# Shaping a minibinder against a Bacillales exonuclease domain-containing protein

The target is an exonuclease domain-containing protein from Bacillales.

Target sequence: MNYIIFDLEATCWENDRTKQNEIIEIGAVKLNENLAVIGEFQTFIKPKLNPILSDFCKKLTSISQKEVDQAPSFGEAISHFQNWIGSEYHLCSWGFYDKKQLKIKYSSKYLIG

Starting binder sequence: MSLEEALKNAKIYLHIAKLKLKRKIRRAKSLGEYTPKEKKKFREIGKKIEKIYEEMVKAVKKEYEKKGDKFTEYDFNKIASKYKKKYEKALQ

Nothing here is measured in a lab: the structures are computed, and each effect is judged from the predicted interface.

## Contacts with target S62, W94 and the acidic patch

If you make L31K/K84Q in this binder, predicted binding to the target goes up. On binder helix 1, L31 only grazes target S62, whereas lysine rests against it and plausibly suits that polar loop better. On helix 3, Q84 still lies against target W94, although binder positions 84 and 88 both lose their hydrogen bonds to it. Neither replacement can take the credit alone, and both enter the working design.

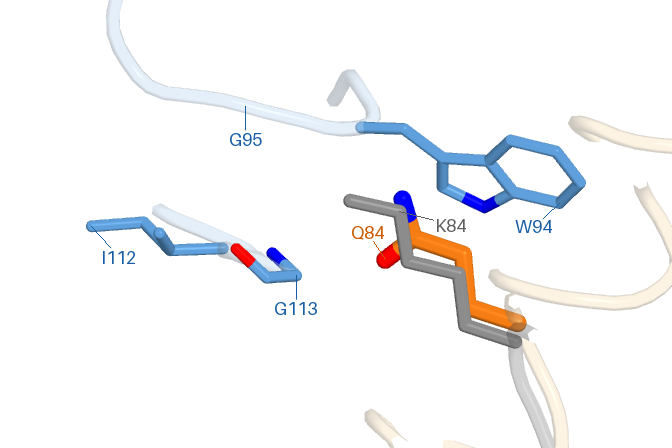
K84Q beside target W94 and I112, with the old side chain gray, the new one orange and target residues blue. In every panel, a dashed line is a polar contact in that particular model; the text counts only contacts that most of the models share.

After K20M/R23K/R43K, the binder is expected to lose affinity relative to the working design. Methionine at binder position 20 still touches target W94 but cannot form lysine's salt bridge with target D7, a likely cost. Binder K23 pairs with target D7 and E9, giving up arginine's bridge to target E25 and its backbone hydrogen bond. Position 43, on helix 2, has no lasting contact either way. The mutant is set aside.

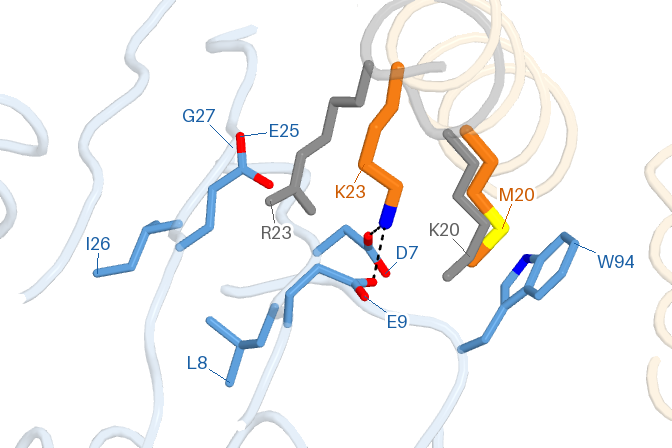
R23K and K20M with target D7, E9, E25 and W94.

K22L/R23K/R26W: a better binder, by prediction. Binder positions 22 and 26 trade salt bridges for packing, with L22 against target E40 and W26 across target E40 and Q42. This time K23 pairs with all of the target's acidic patch, D7, E9 and E25, while binder K20 remains in place.

R23K has now appeared in both a loss and a gain, so its companions seem to matter. Glutamate and glutamine have carbon stems beneath their polar tips, and covering those stems may be worth more than an exposed salt bridge. All three replacements join the working design.

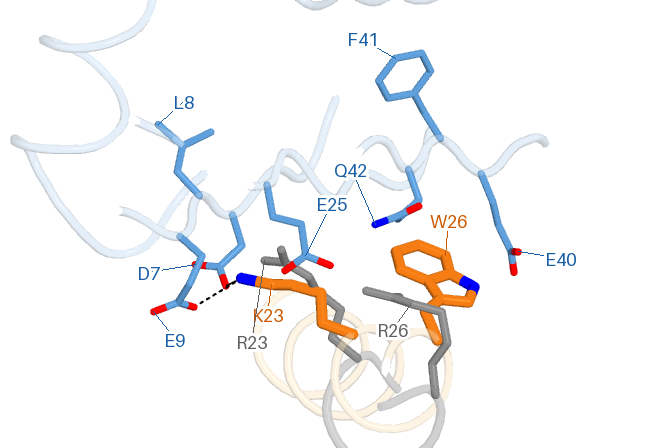
R23K and R26W with target D7, E9, E25, E40 and Q42.

## The hydrophobic surface around target I5 and W94

With K8H/I16D/L91M, predicted affinity for the target decreases sharply. Binder I16 lies against target I5, S93 and W94, and aspartate keeps only the first of these. Placing a carboxylate in such oily surroundings is the likeliest problem, since it must shed water without gaining a charged partner. Binder H8 preserves the hydrogen bond to target Y3, and position 91 has little contact to lose.

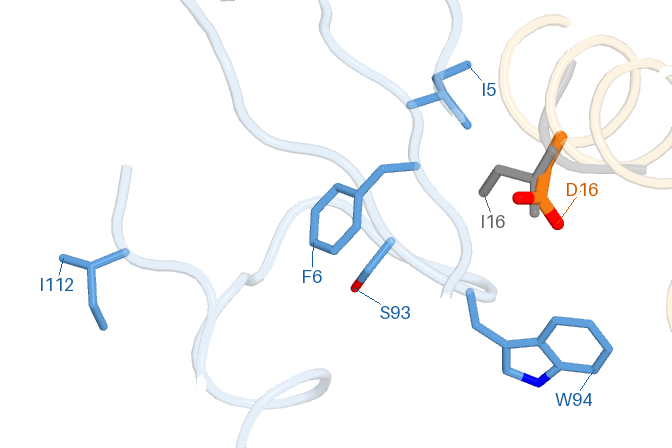
I16D among target I5, S93 and W94.

If you make L19A/E88K/L91F in the working design, modelled binding goes down steeply. Binder L19 normally reaches across the target's strand residues I5, F6, D7, G27 and A28, while binder E88 and, marginally, L91 touch target W94. Alanine could leave a hollow in the middle of the interface. However, this mutant cannot be placed reliably on the target, so there are no new contacts to check that idea against.

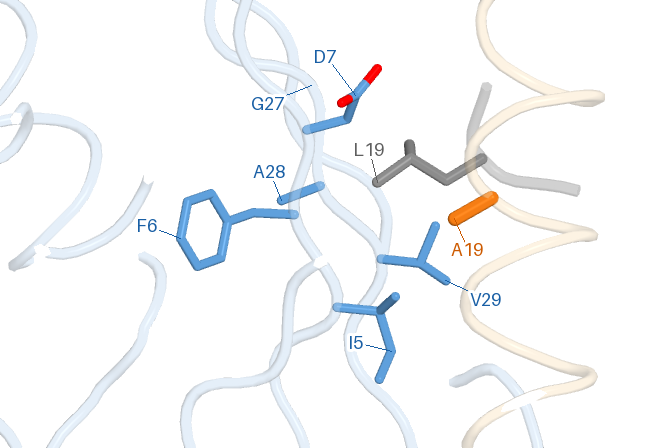
L19A with target I5, F6, D7, G27 and A28.

After K8F/H15W, the binder shows a large computed loss in affinity. F8 still touches target Y3 but cannot hydrogen bond to it as lysine does. W15 spreads over target I5, L31 and V37, at the price of histidine's hydrogen bond to the backbone of target L35. Binder I12 also loses target Y3, L35 and I112, which suggests that the bulky rings disturb the fit of their neighbour.

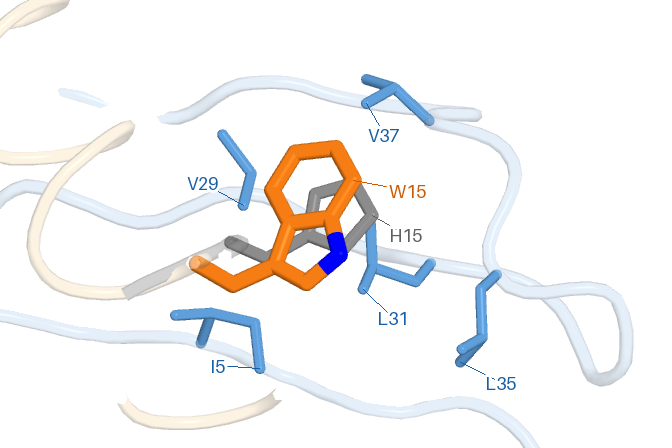
H15W near target I5, L31, L35 and V37.

I12R/Q84L/Y87F: a much worse binder in the prediction. Binder I12 nestles among target Y3, L35, C92 and I112, whereas arginine keeps only Y3, to which it adds a hydrogen bond. That bond is probably poor compensation for the lost nonpolar packing. Binder L84 and F87 both stay against target W94, so position 12 is the main suspect, though it is not tested alone.

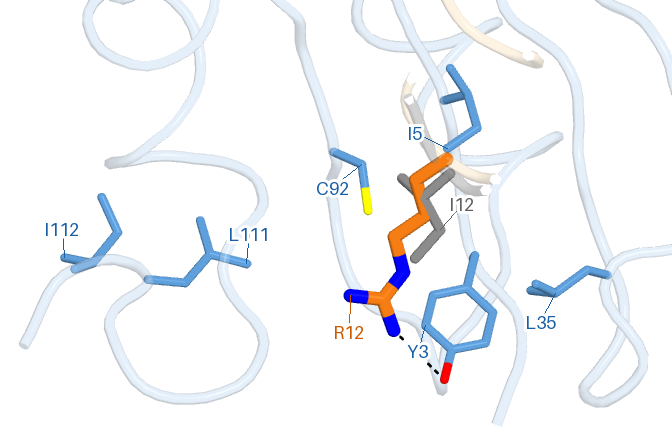
I12R among target Y3, L35, C92 and I112.

With N9L/I16R/S30T, affinity is expected to decrease greatly. Binder R16 retains target W94 but loses target I5 and S93. T30 gives up serine's hydrogen bond to target E67, and a new contact between binder L9 and target Y110 does not rescue the mutant. Charges of both signs at position 16 have now accompanied large losses, pointing to a need for a nonpolar side chain there. The working design is unchanged.

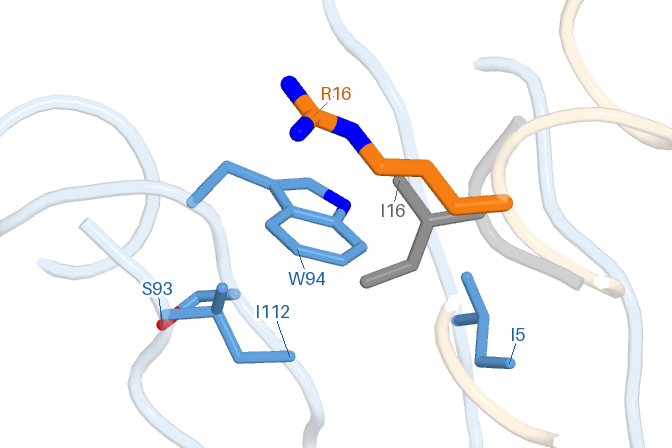
I16R with target I5, S93, W94 and I112.

## Helix 1 and the helix 3 flank

If you make I12V/W26T/R27L, predicted binding falls a long way. Threonine at binder position 26 loses the packing on target E40 and Q42. Binder L27 finds target F44 and S62 but cannot reproduce arginine's salt bridges to target E9 and E25 or its hydrogen bond to the backbone of target T61. The smaller V12 touches only target I5 and C92. With several regions altered together, the loss cannot be assigned to one.

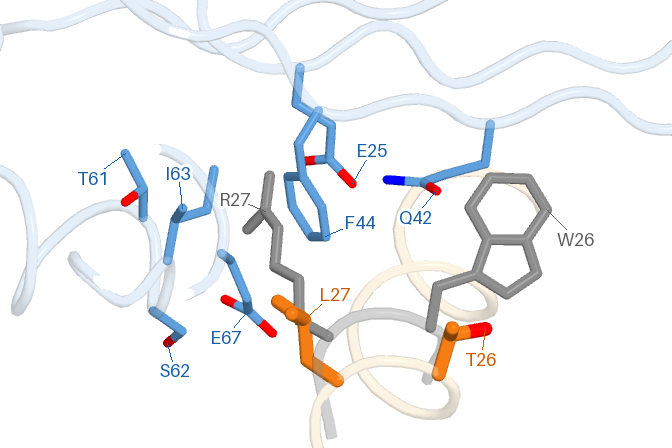
R27L and W26T with target E25, Q42, F44, T61 and S62.

After H15A/S30P, modelled affinity is lower than that of the working design. Binder A15 touches target I5 but loses histidine's packing on target L31 and its bond to the backbone of target L35. Proline at binder position 30 removes the hydrogen bond to target E67 and, lacking a backbone NH, may also strain the helix. That would fit with nearby binder R27 losing its salt bridge to target E9.

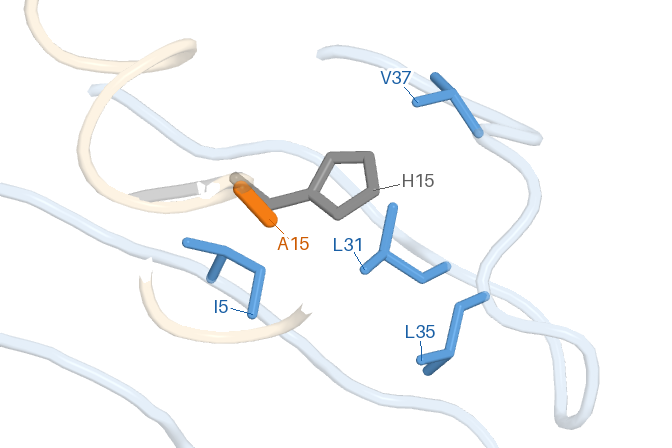
H15A beside target I5, L31, L35 and V37.

Y13Q/F71Y: essentially no change in predicted binding. Binder Q13 keeps target I112 but lets go of target W94, as do binder Y87 and E88. Position 71 sits in a binder loop and makes no consistent contact with either side chain. Some of the packing around target W94 therefore seems dispensable, a reminder that a visible contact need not be an important one. With no gain, neither replacement is kept.

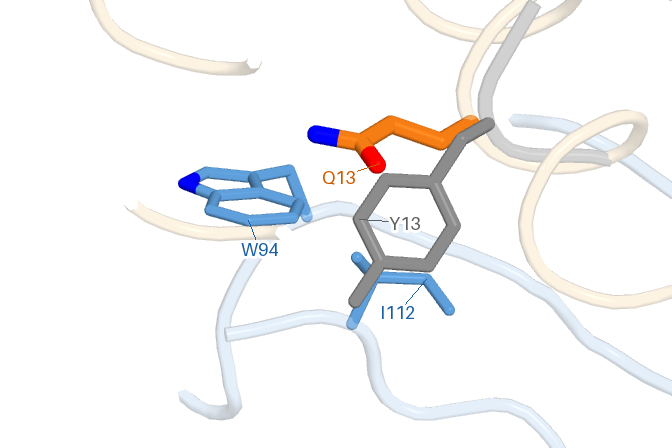
Y13Q next to target W94 and I112.

With R27H/Q84F/L91Y, computed affinity stays about where it is. Binder H27 lacks arginine's salt bridges, but it hydrogen bonds to target E25 and lies against target F44 and I63. Meanwhile binder K31 gains a salt bridge with target E67. F84 remains on target W94, and Y91 makes no stable contact. The new interactions may offset those lost, and the working design keeps its arginine.

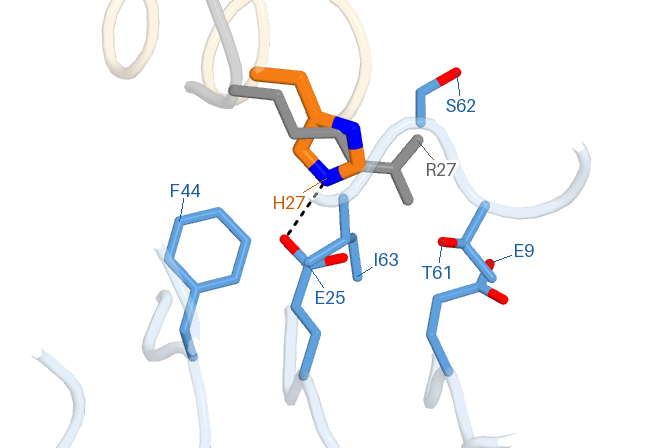
R27H with target E9, E25, F44, T61 and I63.

If you make W26L/Q84Y, binding is predicted to drop sharply. Leucine at binder position 26 holds neither target E40 nor Q42, and binder K23 loses its packing against target D7. Y84 still meets target W94, so the contacts point mainly to position 26. Being hydrophobic is apparently not enough there, and the reach and flat face of tryptophan may be what count.

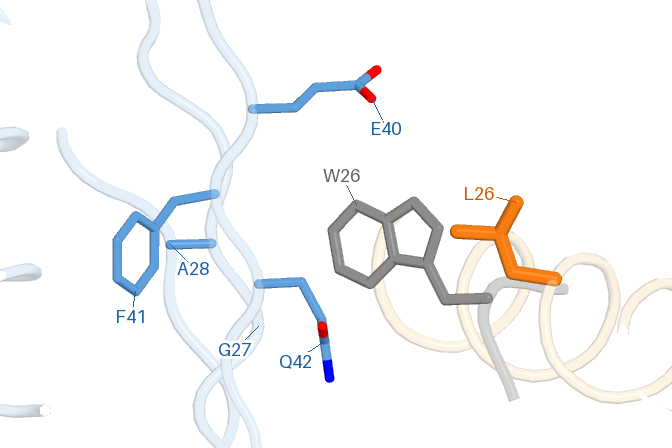
W26L near target E40, F41 and Q42.

After L22I/Y87L, the binder is expected to lose much of its affinity. Isoleucine has the same atoms as leucine but branches closer to the backbone, and at binder position 22 it no longer settles on target E40. L87 still touches target W94. Further away, binder K8 loses its hydrogen bond to target Y3, and binder I12 and Y13 leave target I112. The binder may have shifted, but the contacts do not fully explain so large a loss.

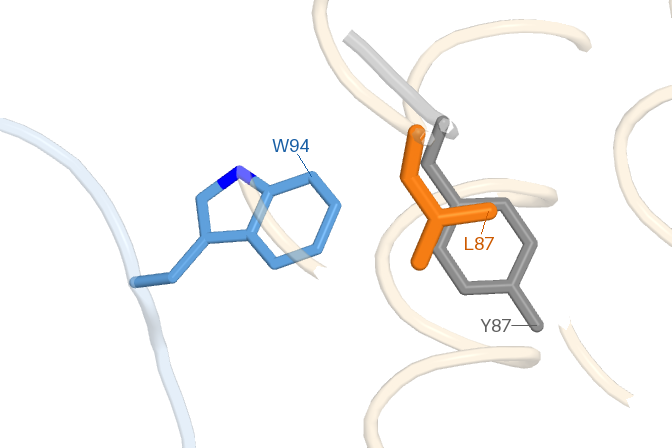
Y87L beside target W94.

## The target's acidic residues and bordering loops

L22V/K23E/K31R: a far worse binder, as modelled. Binder K23 pairs with target D7, E9 and E25, and glutamate replaces those attractions with a negative charge close to the first two. Repulsion is the most natural reading. The short V22 also loses target E40, which may add to the damage, while R31 rests on target S62 without lysine's hydrogen bond to its backbone.

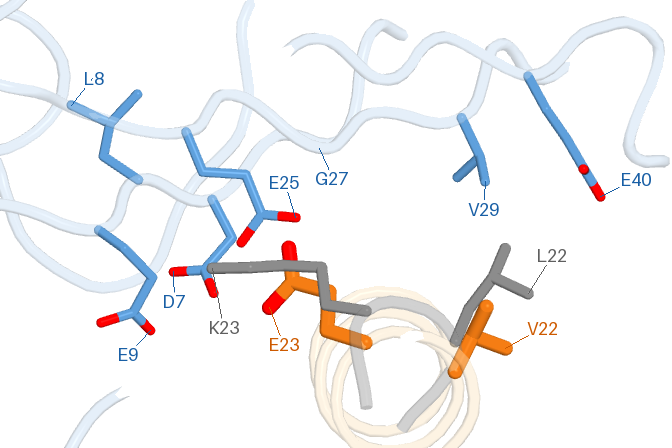
K23E and L22V with target D7, E9, E25 and E40.

With K8R/W26R/K31L, predicted affinity decreases. Binder positions 26 and 31 return to their starting residues: R26 forms a salt bridge with target E40 in place of tryptophan's packing, and L31 scarcely reaches target S62. R8 stays against target Y3 and L35 but loses the hydrogen bond to Y3. The result agrees with the earlier gains that brought in W26 and K31, without isolating either.

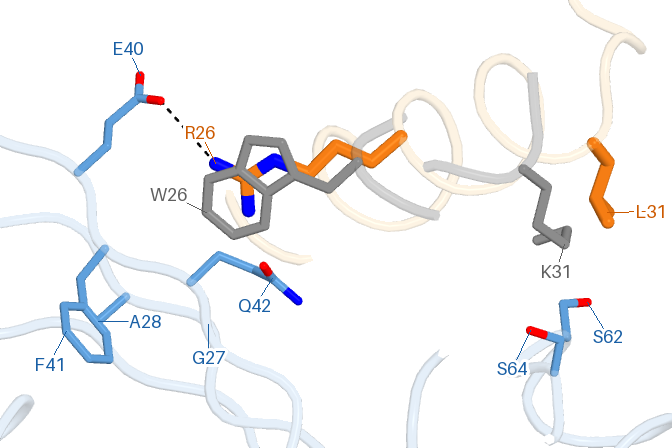
W26R and K31L with target E40, Q42 and S62.

If you make K31E/Q84L, computed binding goes down. Glutamate at binder position 31 cannot donate lysine's hydrogen bond to the backbone of target S62, and it brings negative charge toward an already acidic region. Binder L84 adds target I112 to its contact with target W94, but binder I12 and A17 lose packing. Either replacement could contribute.

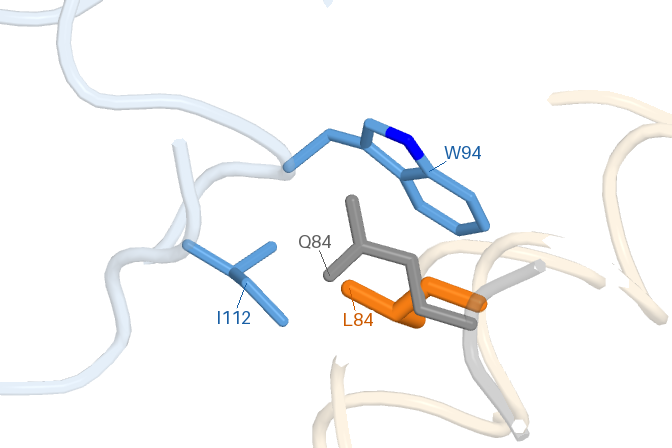
Q84L against target W94 and I112.

After H15Y/E88A, the binder shows a predicted loss in affinity. Binder Y15 preserves both the packing on target L31 and the bond to the backbone of target L35, and it adds target V37. A88 no longer reaches target W94, binder A17 also leaves it, and binder I12 loses target L35. Since E88 lost that same contact without penalty in the Y13Q/F71Y mutant, the larger ring at position 15 may be unsettling the fit, but the contacts leave the cause open.

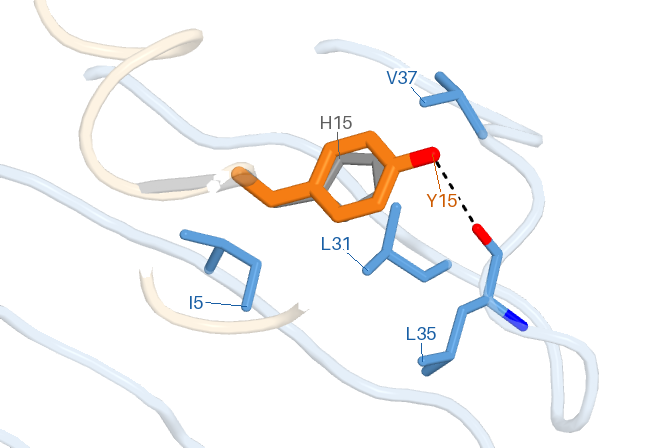
H15Y with target L31, L35 and V37.

L22F/R27N: a much weaker binder, by prediction. Asparagine at binder position 27 is short and neutral, and it only brushes target E25, F44, T61 and S62. Unlike histidine, it offers no firm contact in exchange for arginine's salt bridges. Binder F22 hardly meets target E40, and binder W26 loses that residue too, so both replacements plausibly do harm. Neither is kept.

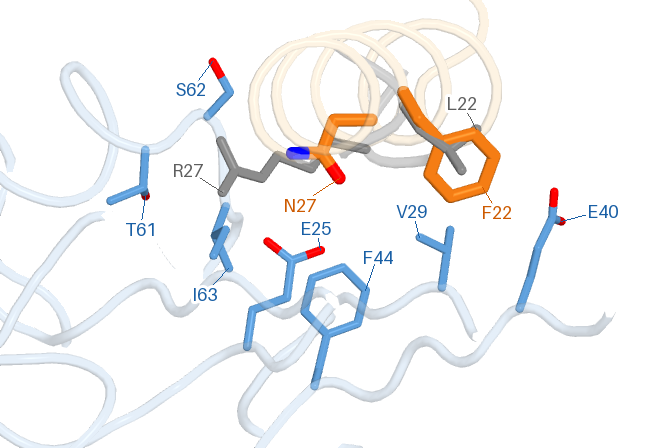
R27N and L22F with target E25, E40, F44, T61 and S62.

## The whole interface

The best design overall carries K22L/R23K/R26W/L31K/K84Q and is predicted to bind better than the starting binder.

Final binder sequence: MSLEEALKNAKIYLHIAKLKLLKKIWRAKSKGEYTPKEKKKFREIGKKIEKIYEEMVKAVKKEYEKKGDKFTEYDFNKIASKYQKKYEKALQ

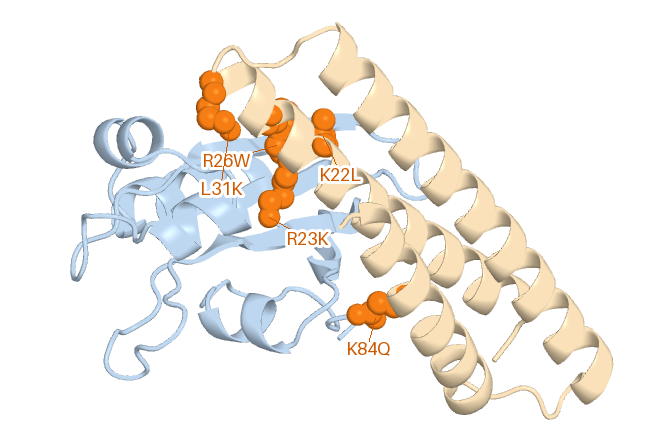
The final complex, with the target pale blue, the binder pale orange and the side chains that differ from the start as orange spheres.

The predictions favor a binder whose helix 1 matches two kinds of target surface, although every mutant combines replacements and the preferences at single positions are inferred. Along the first part of the helix, they favor substantial aliphatic side chains: binder I12, I16 and L19 cover the surface around target Y3, I5, C92 and W94. Binder K8 and H15 edge this patch with hydrogen bonds. Charge at position 12 or 16, alanine at 19, and either a larger ring or alanine at 15 all accompany losses.

Facing target D7, E9 and E25, the predictions favor positive charge from binder K20, K23 and R27, with histidine a possible alternative at 27. Next to these, binder L22 and W26 cover target E40 and Q42, where shape appears to matter, because the other hydrophobic residues tried fail to hold those contacts. Binder S30 and K31 supply hydrogen bonds to target E67 and S62.

Binder position 13 and the helix 3 position 84 appear more tolerant. The favored design thus keeps its nonpolar center closely fitted, retains a broad aromatic side chain at 26, and avoids acidic residues at 16, 23 and 31.